Interviewer: The target is bacterial threonylcarbamoyl-AMP synthase: MILQINAEHPQPRRIDQVIETLKAGGLIAYPTDTVYGIGCDIFNKKAVEKLHRLVSEIKGSPDHSPLAFICRDLSNIAEYALVSDYAYRSLRRMLPGPYTFVLPATKLVPNVMLNKRKTVGIRVPDHPVALRIVERLGHPIATTSATHSDGDLIPDPWTIDDLYGHHIDIVIDGGYVFPQPSTVIDFCGDLPQLIRQGKGPLGDLEYVEML

Our starting antibody Fv is: VH: EVQLQQSGAELVKPGASVKLSCTASGFILLYNSMHWVKQRPEQGLEWIGRINLELRKIKYDPKFQGKATITADTSSNTAYLQLSSLTSEDTAVYYCARIRLEPYWGQGTTLTVSS VL: DIVLTQSQKFMSTSVGDRVSVTCKASQNIKRVLAWYQQKPGQSPKALIYSATNRFSGVPDRFTGSGSGTDFTLTISNVQSEDLAEYFCQQYYDSILTFGGGTKLEIK

The two are predicted to dock like this:
């Protein structure tokens, strides 16, 4: 079902509906500062498995680990990821913002969310709807970008509902979002590695390019 | 500001090949699909195919399989359409376009195949 | 391939009138349809996405309606600058297709 939520001032009662859906193991689509996401409660094993199946059907490349965590803030990140002193200082300057940080996972990360490297991709998006959801849920959500099957990003909630609404319990209407992918930075090694330059500027960050 | 600048008009003989270009500015081709569309005055718009460099996927309409080859050069932010074994049926205006996002179309390139 | 049929190839109207351009899909494409305007000698310009939503900068007199297989672009209070050809286009499938077009003349 489509649920309209004001992107600047999310209505509390409508956020409550989203939280009830997430707690029941449902999938949601929601706006962010980069793209629309599709997500679920990270601690609901069946919901995460449902999201993994949707990703393999949408992206066609499941071994590229498309799921990330949406966290509330840096302290929330530190519960689920090992954050070095250098990474901590960088993340503090960059968050909230249009970034995905790849970090080593802690023991709190559910097994269903782990990849072979035991790393996690983490975001703290600069968007009121996304931040309110994770704040009210009280823990992170698992997420992926909303795309057509050929990989093109979907900028509007109506197309998401038309293509995937049978699998998604709530599609949040936050309006048209011109999609720009997040900047992806791997902080697992001695120096940060730039995986993808997206919307997020790098500033003075010292890094090596992976590709 | 988004711009798609296409190469100039071409006059070629039947049986030859041609390579048309489309240079993007205001967005990065690596992160966005580029589409090619053929337009003939009485046949309307025909989608030829698209290239998605991030996923390394190229898709063609079956009618253009073997006729069209789509490539791109990320360093110059330029997409290309190569057409082979040209016939009079290939006489058309060819557009490059960004579709499915906020759409933007190039100015078009007129190709004339004549003996 | 999903076939889009615009049954009227040619339409004539007057300034201030209301005109409707129709598009029929060969299968259910939900609302995953766009409308384009192409003025003589120009590239196509997108008007409508998701069957009903105007792109930024498109005048309010352009409205889209329909879902499933039957779609309509309505131009209210037609202006002389609306002289153009109008195309529907589906992006539901991975292979994109266009309607045959409807040429609008202004008397």
């Amino acid at each position: 079902m489509i649920l309209q939520i004001n992107a600047e001032h999310p209505q509390p009662r409508r956020i409550d509906q989203v939280i009830e859906t997430l707690k029941a193991g449902g999938l949601i689509a929601y706006p962010t500062d980069t793209v629309y996401g599709i997500g679920c409660d990270i601690f609901n094993k069946k919901a995460v498995e449902k999201l993994h199946r949707l990703v393999s059907e949408i992206k066609g490349s499941p071994d590229h680990s498309p799921l990330a965590f949406i966290c509330r803030d840096l302290s929330n990140i530190a519960e689920y990821a090992l954050v070095s002193d250098y990474a901590y200082r960088s993340l503090r300057r960059m968050l909230p913002g249009p970034y995905t940080f790849v970090l080593p996972a802690t023991k709190l990360v559910p097994n269903v969310m782990l990849n072979k490297r035991k790393t996690v991709g983490i975001r703290v998006p600069d968007h009121p709807v996304a931040l309110r959801i994770v704040e009210r849920l009280g823990h992170p959500i698992a997420t992926t970008s909303a795309t057509h099957s050929d990989g093109d990003l979907i900028p509007d909630p109506w197309t998401i509902d038309d293509l995937y609404g049978h699998h998604i319990d709530i599609v949040i209407d936050g309006g048209y979002v011109f999609p720009q992918p997040s900047t992806v930075i791997d902080f697992c090694g001695d120096l940060p590695q730039l995986i993808r330059q997206g919307k997020g500027p790098l500033g003075d960050l010292e890094y090596v390019e992976m590709l | 500001e988004v711009q798609l600048q296409q190469s100039g008009a071409e006059l070629v003989k039947p049986g030859a090949s041609v390579k048309l270009s489309c240079t993007a500015s205001g967005f990065i081709l690596l992160y966005n699909s580029m589409h090619w569309v053929k337009q003939r005055p009485e046949q309307g718009l025909e989608w030829i195919g698209r290239i998605n460099l991030e996923l390394r996927k190229i898709k063609y309409d079956p009618k253009f399989q073997g006729k069209a080859t789509i490539t791109a050069d990320t360093s110059s932010n330029t997409a290309y359409l190569q057409l082979s074994s040209l016939t009079s049926e290939d006489t058309a205006v060819y557009y490059c376009a960004r579709i499915r996002l906020e759409p933007y179309w190039g100015q078009g390139t007129t190709l004339t195949v004549s003996s | 391939d999903i076939v889009l049929t615009q049954s009227q190839k040619f339409m004539s109207t007057s300034v201030g009138d209301r005109v409707s351009v129709t598009c029929k899909a060969s299968q259910n494409i939900k609302r995953v349809l766009a409308w384009y305007q192409q003025k003589p000698g120009q590239s196509p310009k997108a008007l409508i996405y998701s069957a009903t939503n105007r792109f930024s900068g498109v005048p309010d007199r352009f409205t889209g309606s329909g879902s499933g297989t039957d779609f309509t672009l309505t131009i209210s209070n037609v202006q002389s600058e609306d002289l153009a050809e109008y195309f529907c286009q589906q992006y539901y499938d991975s292979i994109l297709t266009f309607g045959g077009g409807t040429k609008l003349e202004i008397k």

Where is the site?

Designer: It spans acidic residues D150, D152, D156, D161 and D162, aromatics W158, Y176 and F178, and the surface around P181. Target residues go unprefixed, H: and L: mark the antibody's heavy and light chains, and each chain is numbered sequentially. All structures and outcomes here are computed, not measured.

Interviewer: L:N53 rests against W158. True or false: L:N53H would favor binding.

Designer: True, by a large predicted margin, so it becomes the baseline. Histidine keeps the contact, and its ring probably suits tryptophan better than an amide does.

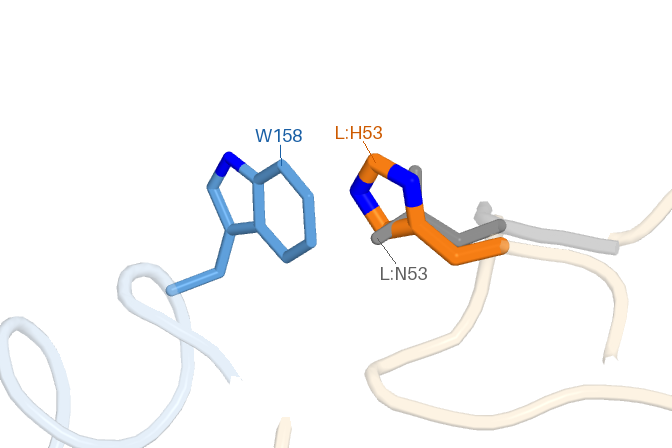
L:N53H beside W158, with the old side chain gray, the new orange and the target blue. Throughout, dashed lines are the polar contacts of just the one model drawn; a bond that most other predictions lack is treated as absent in the text.

Interviewer: H:Y31 lies against R196 and Q197, H:S33 hydrogen-bonds to D152, and H:K57 to S149's backbone. Does H:Y31W+H:S33H+H:K57E weaken the interaction?

Designer: No, predicted binding is essentially unaffected, and the baseline stays. The tryptophan and glutamate find no steady partner, but histidine meets D150 and D152, perhaps compensating.

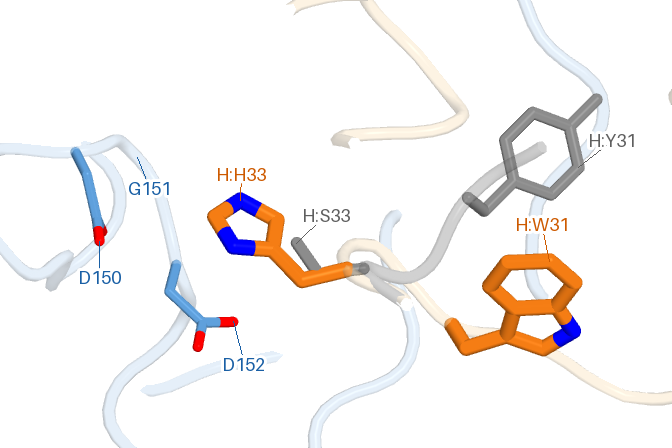
H:Y31W and H:S33H near D150, G151 and D152, with the old binder overlaid on the new pose.

Interviewer: H:R100 touches H148 and D152 and salt-bridges D150. Is H:Y31N+H:R100Q expected to enhance or reduce affinity?

Designer: Neither, so it is set aside. Glutamine loses the bridge, while asparagine contacts P181 and R196 and hydrogen-bonds to Q197's backbone. These effects may cancel.

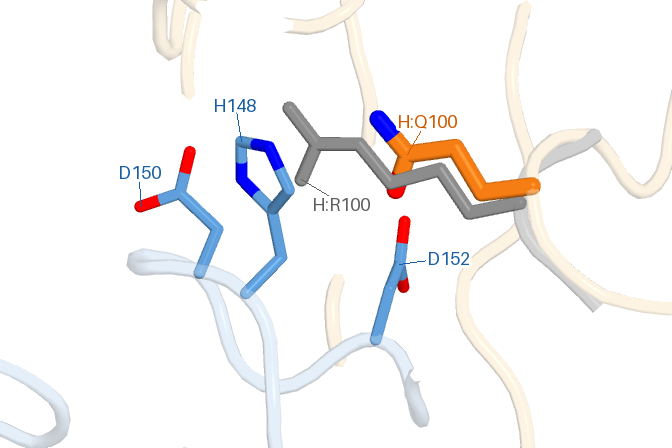
H:R100Q near H148, D150 and D152.

Interviewer: H:N52 hydrogen-bonds to D150's backbone; H:N32 and H:L53 have no steady contact. Would H:N32F+H:N52F+H:L53Q favor binding?

Designer: Yes, the prediction improves, making this the baseline. H:F32 settles against P181 and H:F52 against G151, while H:Q53 stays free. Flat rings plausibly suit proline and exposed glycine, though no mutation earns individual credit.

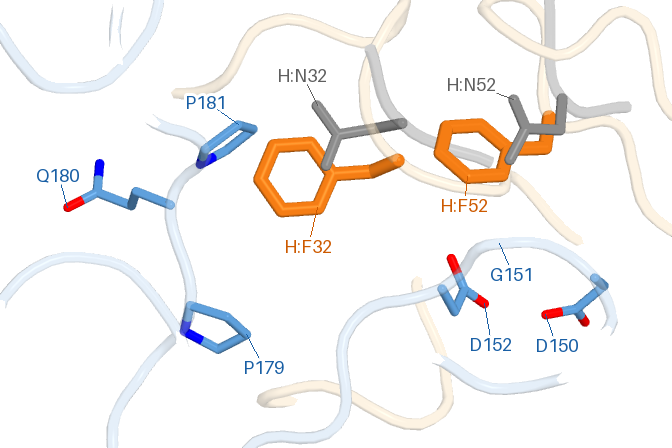
H:N52F and H:N32F near D150–D152 and P179–P181.

Interviewer: H:S33 bonds to D152, and L:R31 salt-bridges D161 and D162. Does H:S33T+L:R31V weaken the interaction?

Designer: Yes, greatly in the prediction, leaving no reliable pose. Valine cannot pair with those aspartates, a likely cost, although threonine may contribute.

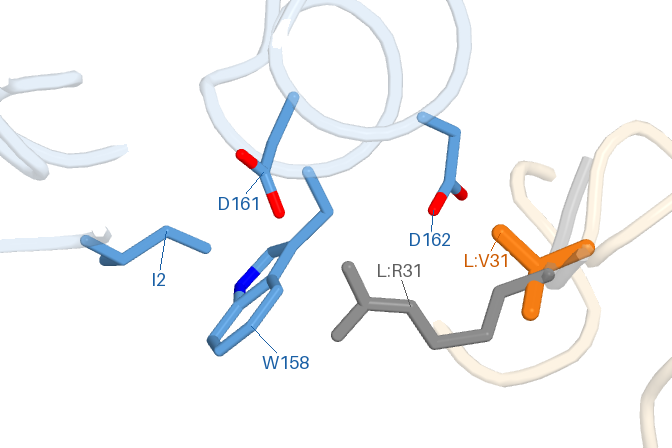
L:R31V near W158, D161 and D162.

Interviewer: H:Y31 now contacts P181, R196 and Q197's backbone, while H:I99 grazes D152. Should H:Y31N+H:I99G raise or lower affinity?

Designer: It is expected to raise it, and becomes the baseline. Asparagine preserves tyrosine's contacts, and glycine has no steady ones. Elsewhere, H:F32 gains Q180, L:V32 gains T159, and L:R31 bonds to W158's backbone. The smaller residues may let the antibody settle differently.

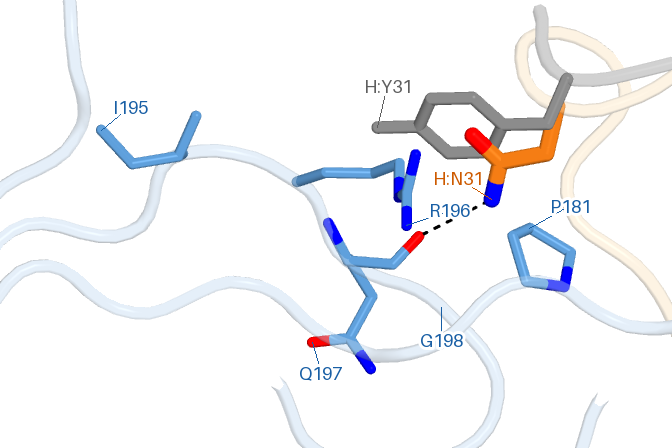
H:Y31N near P181, R196 and Q197.

Interviewer: H:H35 only brushes D152, and H:E102 has no steady contact in this baseline. True or false: H:H35G+H:E102W would favor binding.

Designer: False; predicted binding is about the same, and the baseline stands. Neither replacement engages the target, which probably explains the tolerance.

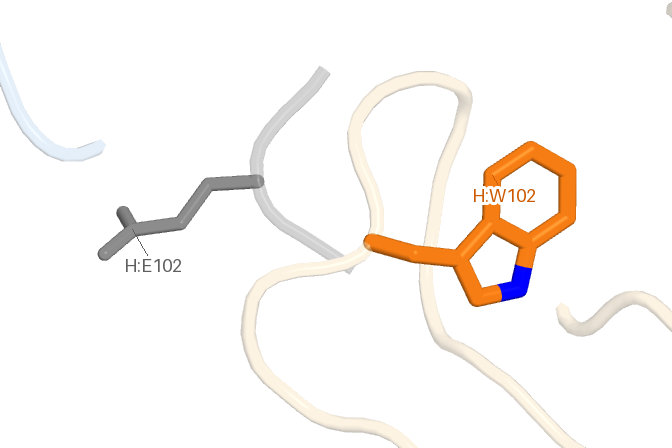
H:E102W with the old binder overlaid on the new pose and no target residue close enough to draw.

Interviewer: H:F52 covers G151, H:L55 skims that loop, and H:R100 now bonds to H148 and bridges D150 and D152. Does H:F52R+H:L55V+H:R100Q weaken the interaction?

Designer: Yes, it is predicted to. H:R52 hardly reaches G151, valine loses touch, and glutamine merely rests on D152. Since H:R100Q appeared in a neutral mutant earlier, the lost bridges may be only part of the cost.

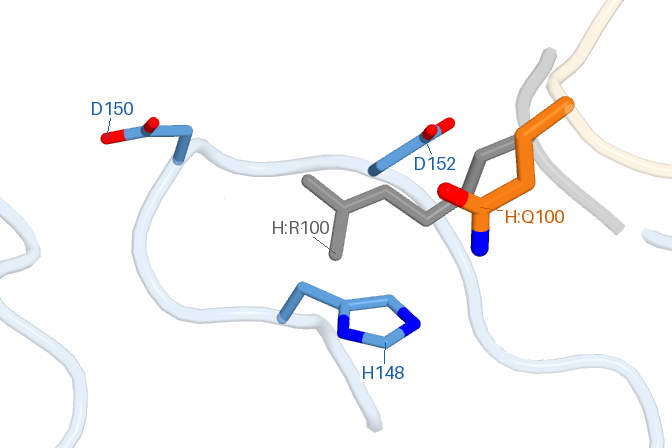
H:R100Q beside H148, D150 and D152.

Interviewer: H:Y104 has no steady contact, and L:Y91 grazes H148 and T159. Is H:Y104D+L:Y91R expected to enhance or reduce affinity?

Designer: To reduce it sharply. The aspartate finds no partner. L:R91 gains a bridge to D152, but H:R100 loses H148 and its D150 bridge, so the arginines may be competing.

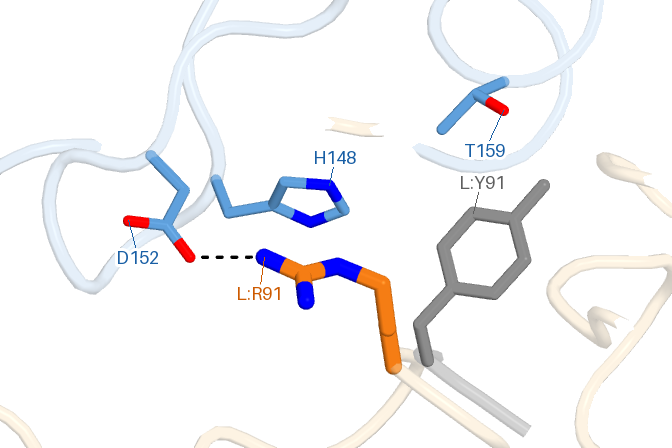
L:Y91R near H148, D152 and T159.

Interviewer: H:F32 lies on Q180 and P181, L:R31 grips D161 and D162, and L:F55 meets Y176. Would H:F32A+L:R31W+L:F55Y favor binding?

Designer: No, the prediction is far worse. Tyrosine retains Y176, but alanine loses contact and tryptophan scarcely reaches D162. Giving up both ring packing and charge pairing probably explains it.

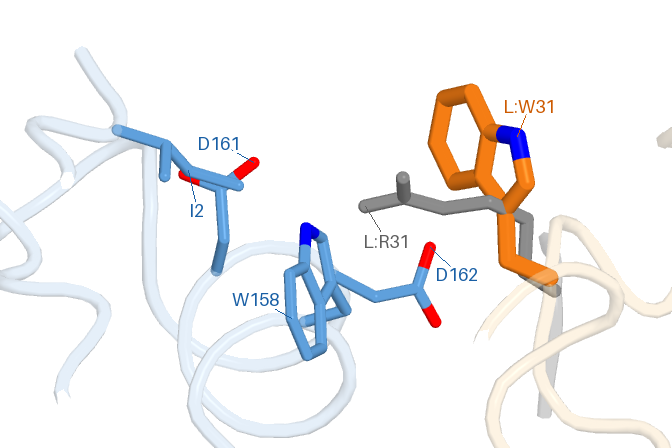
L:R31W near W158, D161 and D162.

Interviewer: H:S33 and H:R100 both hold D152, and L:K30 bonds to D162's backbone. Does H:S33N+H:R100S+L:K30A weaken the interaction?

Designer: Yes, the predicted loss is large, with no dependable pose. Stripping positive charge opposite both acidic patches is a plausible cause.

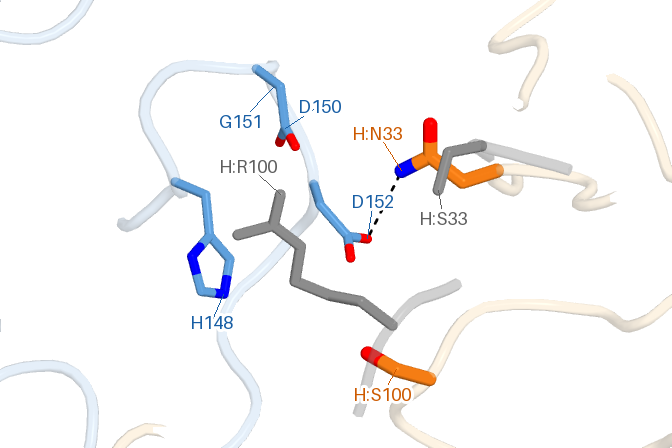
H:R100S and H:S33N near H148, D150 and D152.

Interviewer: H:K57 brushes S149 and D150, while framework residue L:Y49 lies against D156, W158 and Y176. Should H:K57I+L:Y49N raise or lower affinity?

Designer: It is expected to lower it greatly. Isoleucine still brushes D150, but asparagine loses Y176 and only skims D156 and W158. It seems too small to replace the ring.

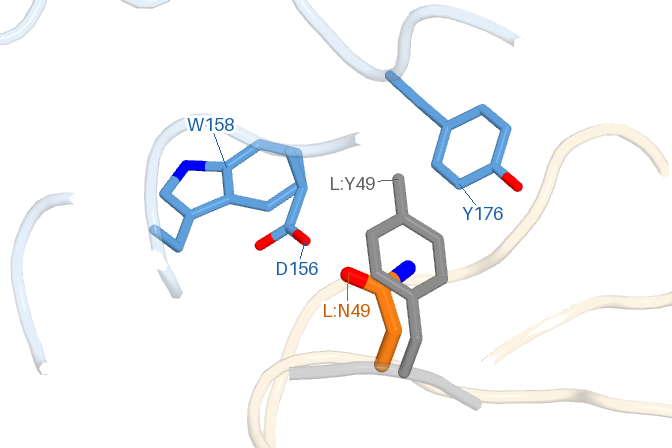
L:Y49N near D156, W158 and Y176.

Interviewer: Alongside H:S33 on D152 and L:Y49 on its patch, L:Y92 contacts L163. True or false: H:S33R+L:Y49W+L:Y92E would favor binding.

Designer: False; it is strongly disfavored, and no credible pose is predicted. Arginine and tryptophan might crowd the interface, and glutamate suits leucine poorly, but I cannot separate their effects.

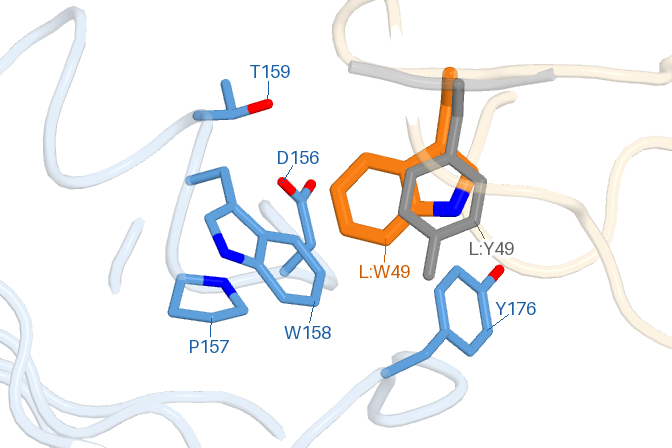
L:Y49W near D156, W158 and Y176, with the mutant overlaid on the baseline's pose.

Interviewer: H:L101 has no steady partner now, and L:R31 holds W158, D161 and D162. Does H:L101E+L:R31Y weaken the interaction?

Designer: Yes, severely in the prediction, and the pose is uncertain. Every mutant replacing L:R31 fares badly, suggesting its charge matters, though each carries other mutations. Here glutamate also adds negative charge near an acidic site.

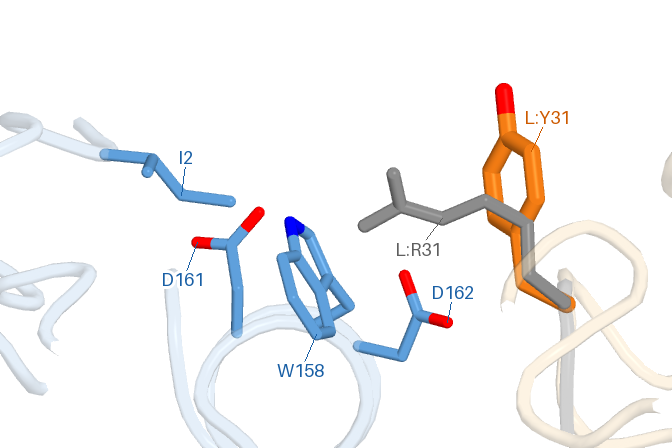
L:R31Y near W158, D161 and D162, with the mutant overlaid on the baseline's pose.

Interviewer: H:F32 contacts Q180 and P181, and L:F55 contacts Y176. Is H:F32V+L:F55T expected to enhance or reduce affinity?

Designer: To reduce it. Valine just grazes P179, and threonine loses Y176. Short branched side chains apparently lack the rings' reach.

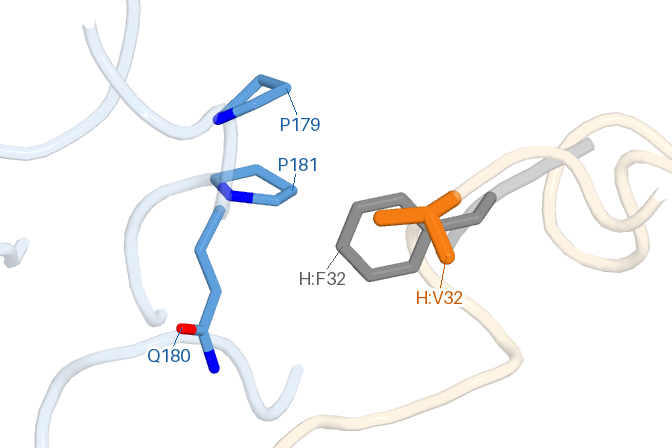
H:F32V near P179, Q180 and P181.

Interviewer: H:R98 lies along F178, and L:S50 lightly touches D156, W158 and T159. Would H:R98I+L:S50R favor binding?

Designer: No, predicted binding falls steeply, without a trustworthy pose. Isoleucine forfeits a possible cation–aromatic contact, and arginine may not fit where serine does, despite nearby D156.

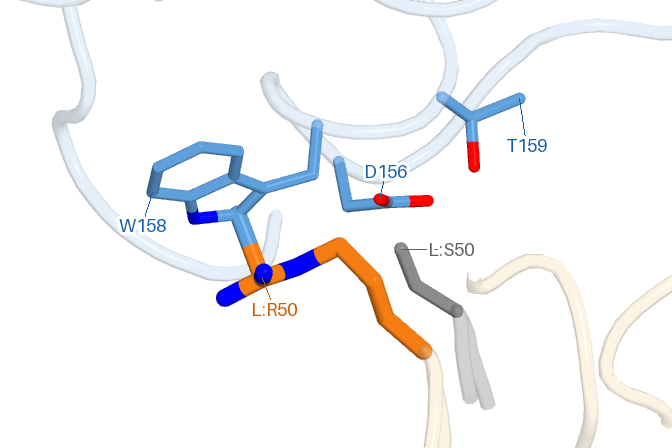
L:S50R near D156, W158 and T159.

Interviewer: Which design comes out best?

Designer: The baseline carrying L:N53H, H:N32F+H:N52F+H:L53Q and H:Y31N+H:I99G. It has a confidently modelled interface and far better predicted binding than the start: VH: EVQLQQSGAELVKPGASVKLSCTASGFILLNFSMHWVKQRPEQGLEWIGRIFQELRKIKYDPKFQGKATITADTSSNTAYLQLSSLTSEDTAVYYCARGRLEPYWGQGTTLTVSS VL: DIVLTQSQKFMSTSVGDRVSVTCKASQNIKRVLAWYQQKPGQSPKALIYSATHRFSGVPDRFTGSGSGTDFTLTISNVQSEDLAEYFCQQYYDSILTFGGGTKLEIK

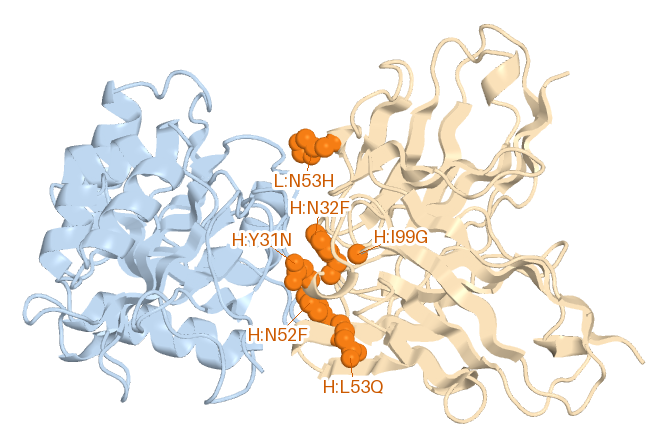
The final complex, with the target pale blue, the binder pale orange and changed side chains as orange spheres.

Interviewer: What does this target want from a binder?

Designer: The predictions favor positive charge placed against its acidic patches: L:R31 at D161 and D162, supported by L:K30, and, less certainly, H:R100 at D150 and D152, alongside the hydrogen bond from H:S33. They favor rings on the surrounding surfaces: L:H53 on W158, L:Y49 across D156, W158 and Y176, L:F55 on Y176, L:Y92 on L163, H:F32 on P181 and H:F52 on G151. H:R98 lies along F178, and small H:N31 and H:G99 do well together.

They argue against removing L:R31, shrinking those rings, or adding arginine just because an aspartate is close. Most mutations come in groups, so these preferences for single positions remain inferences.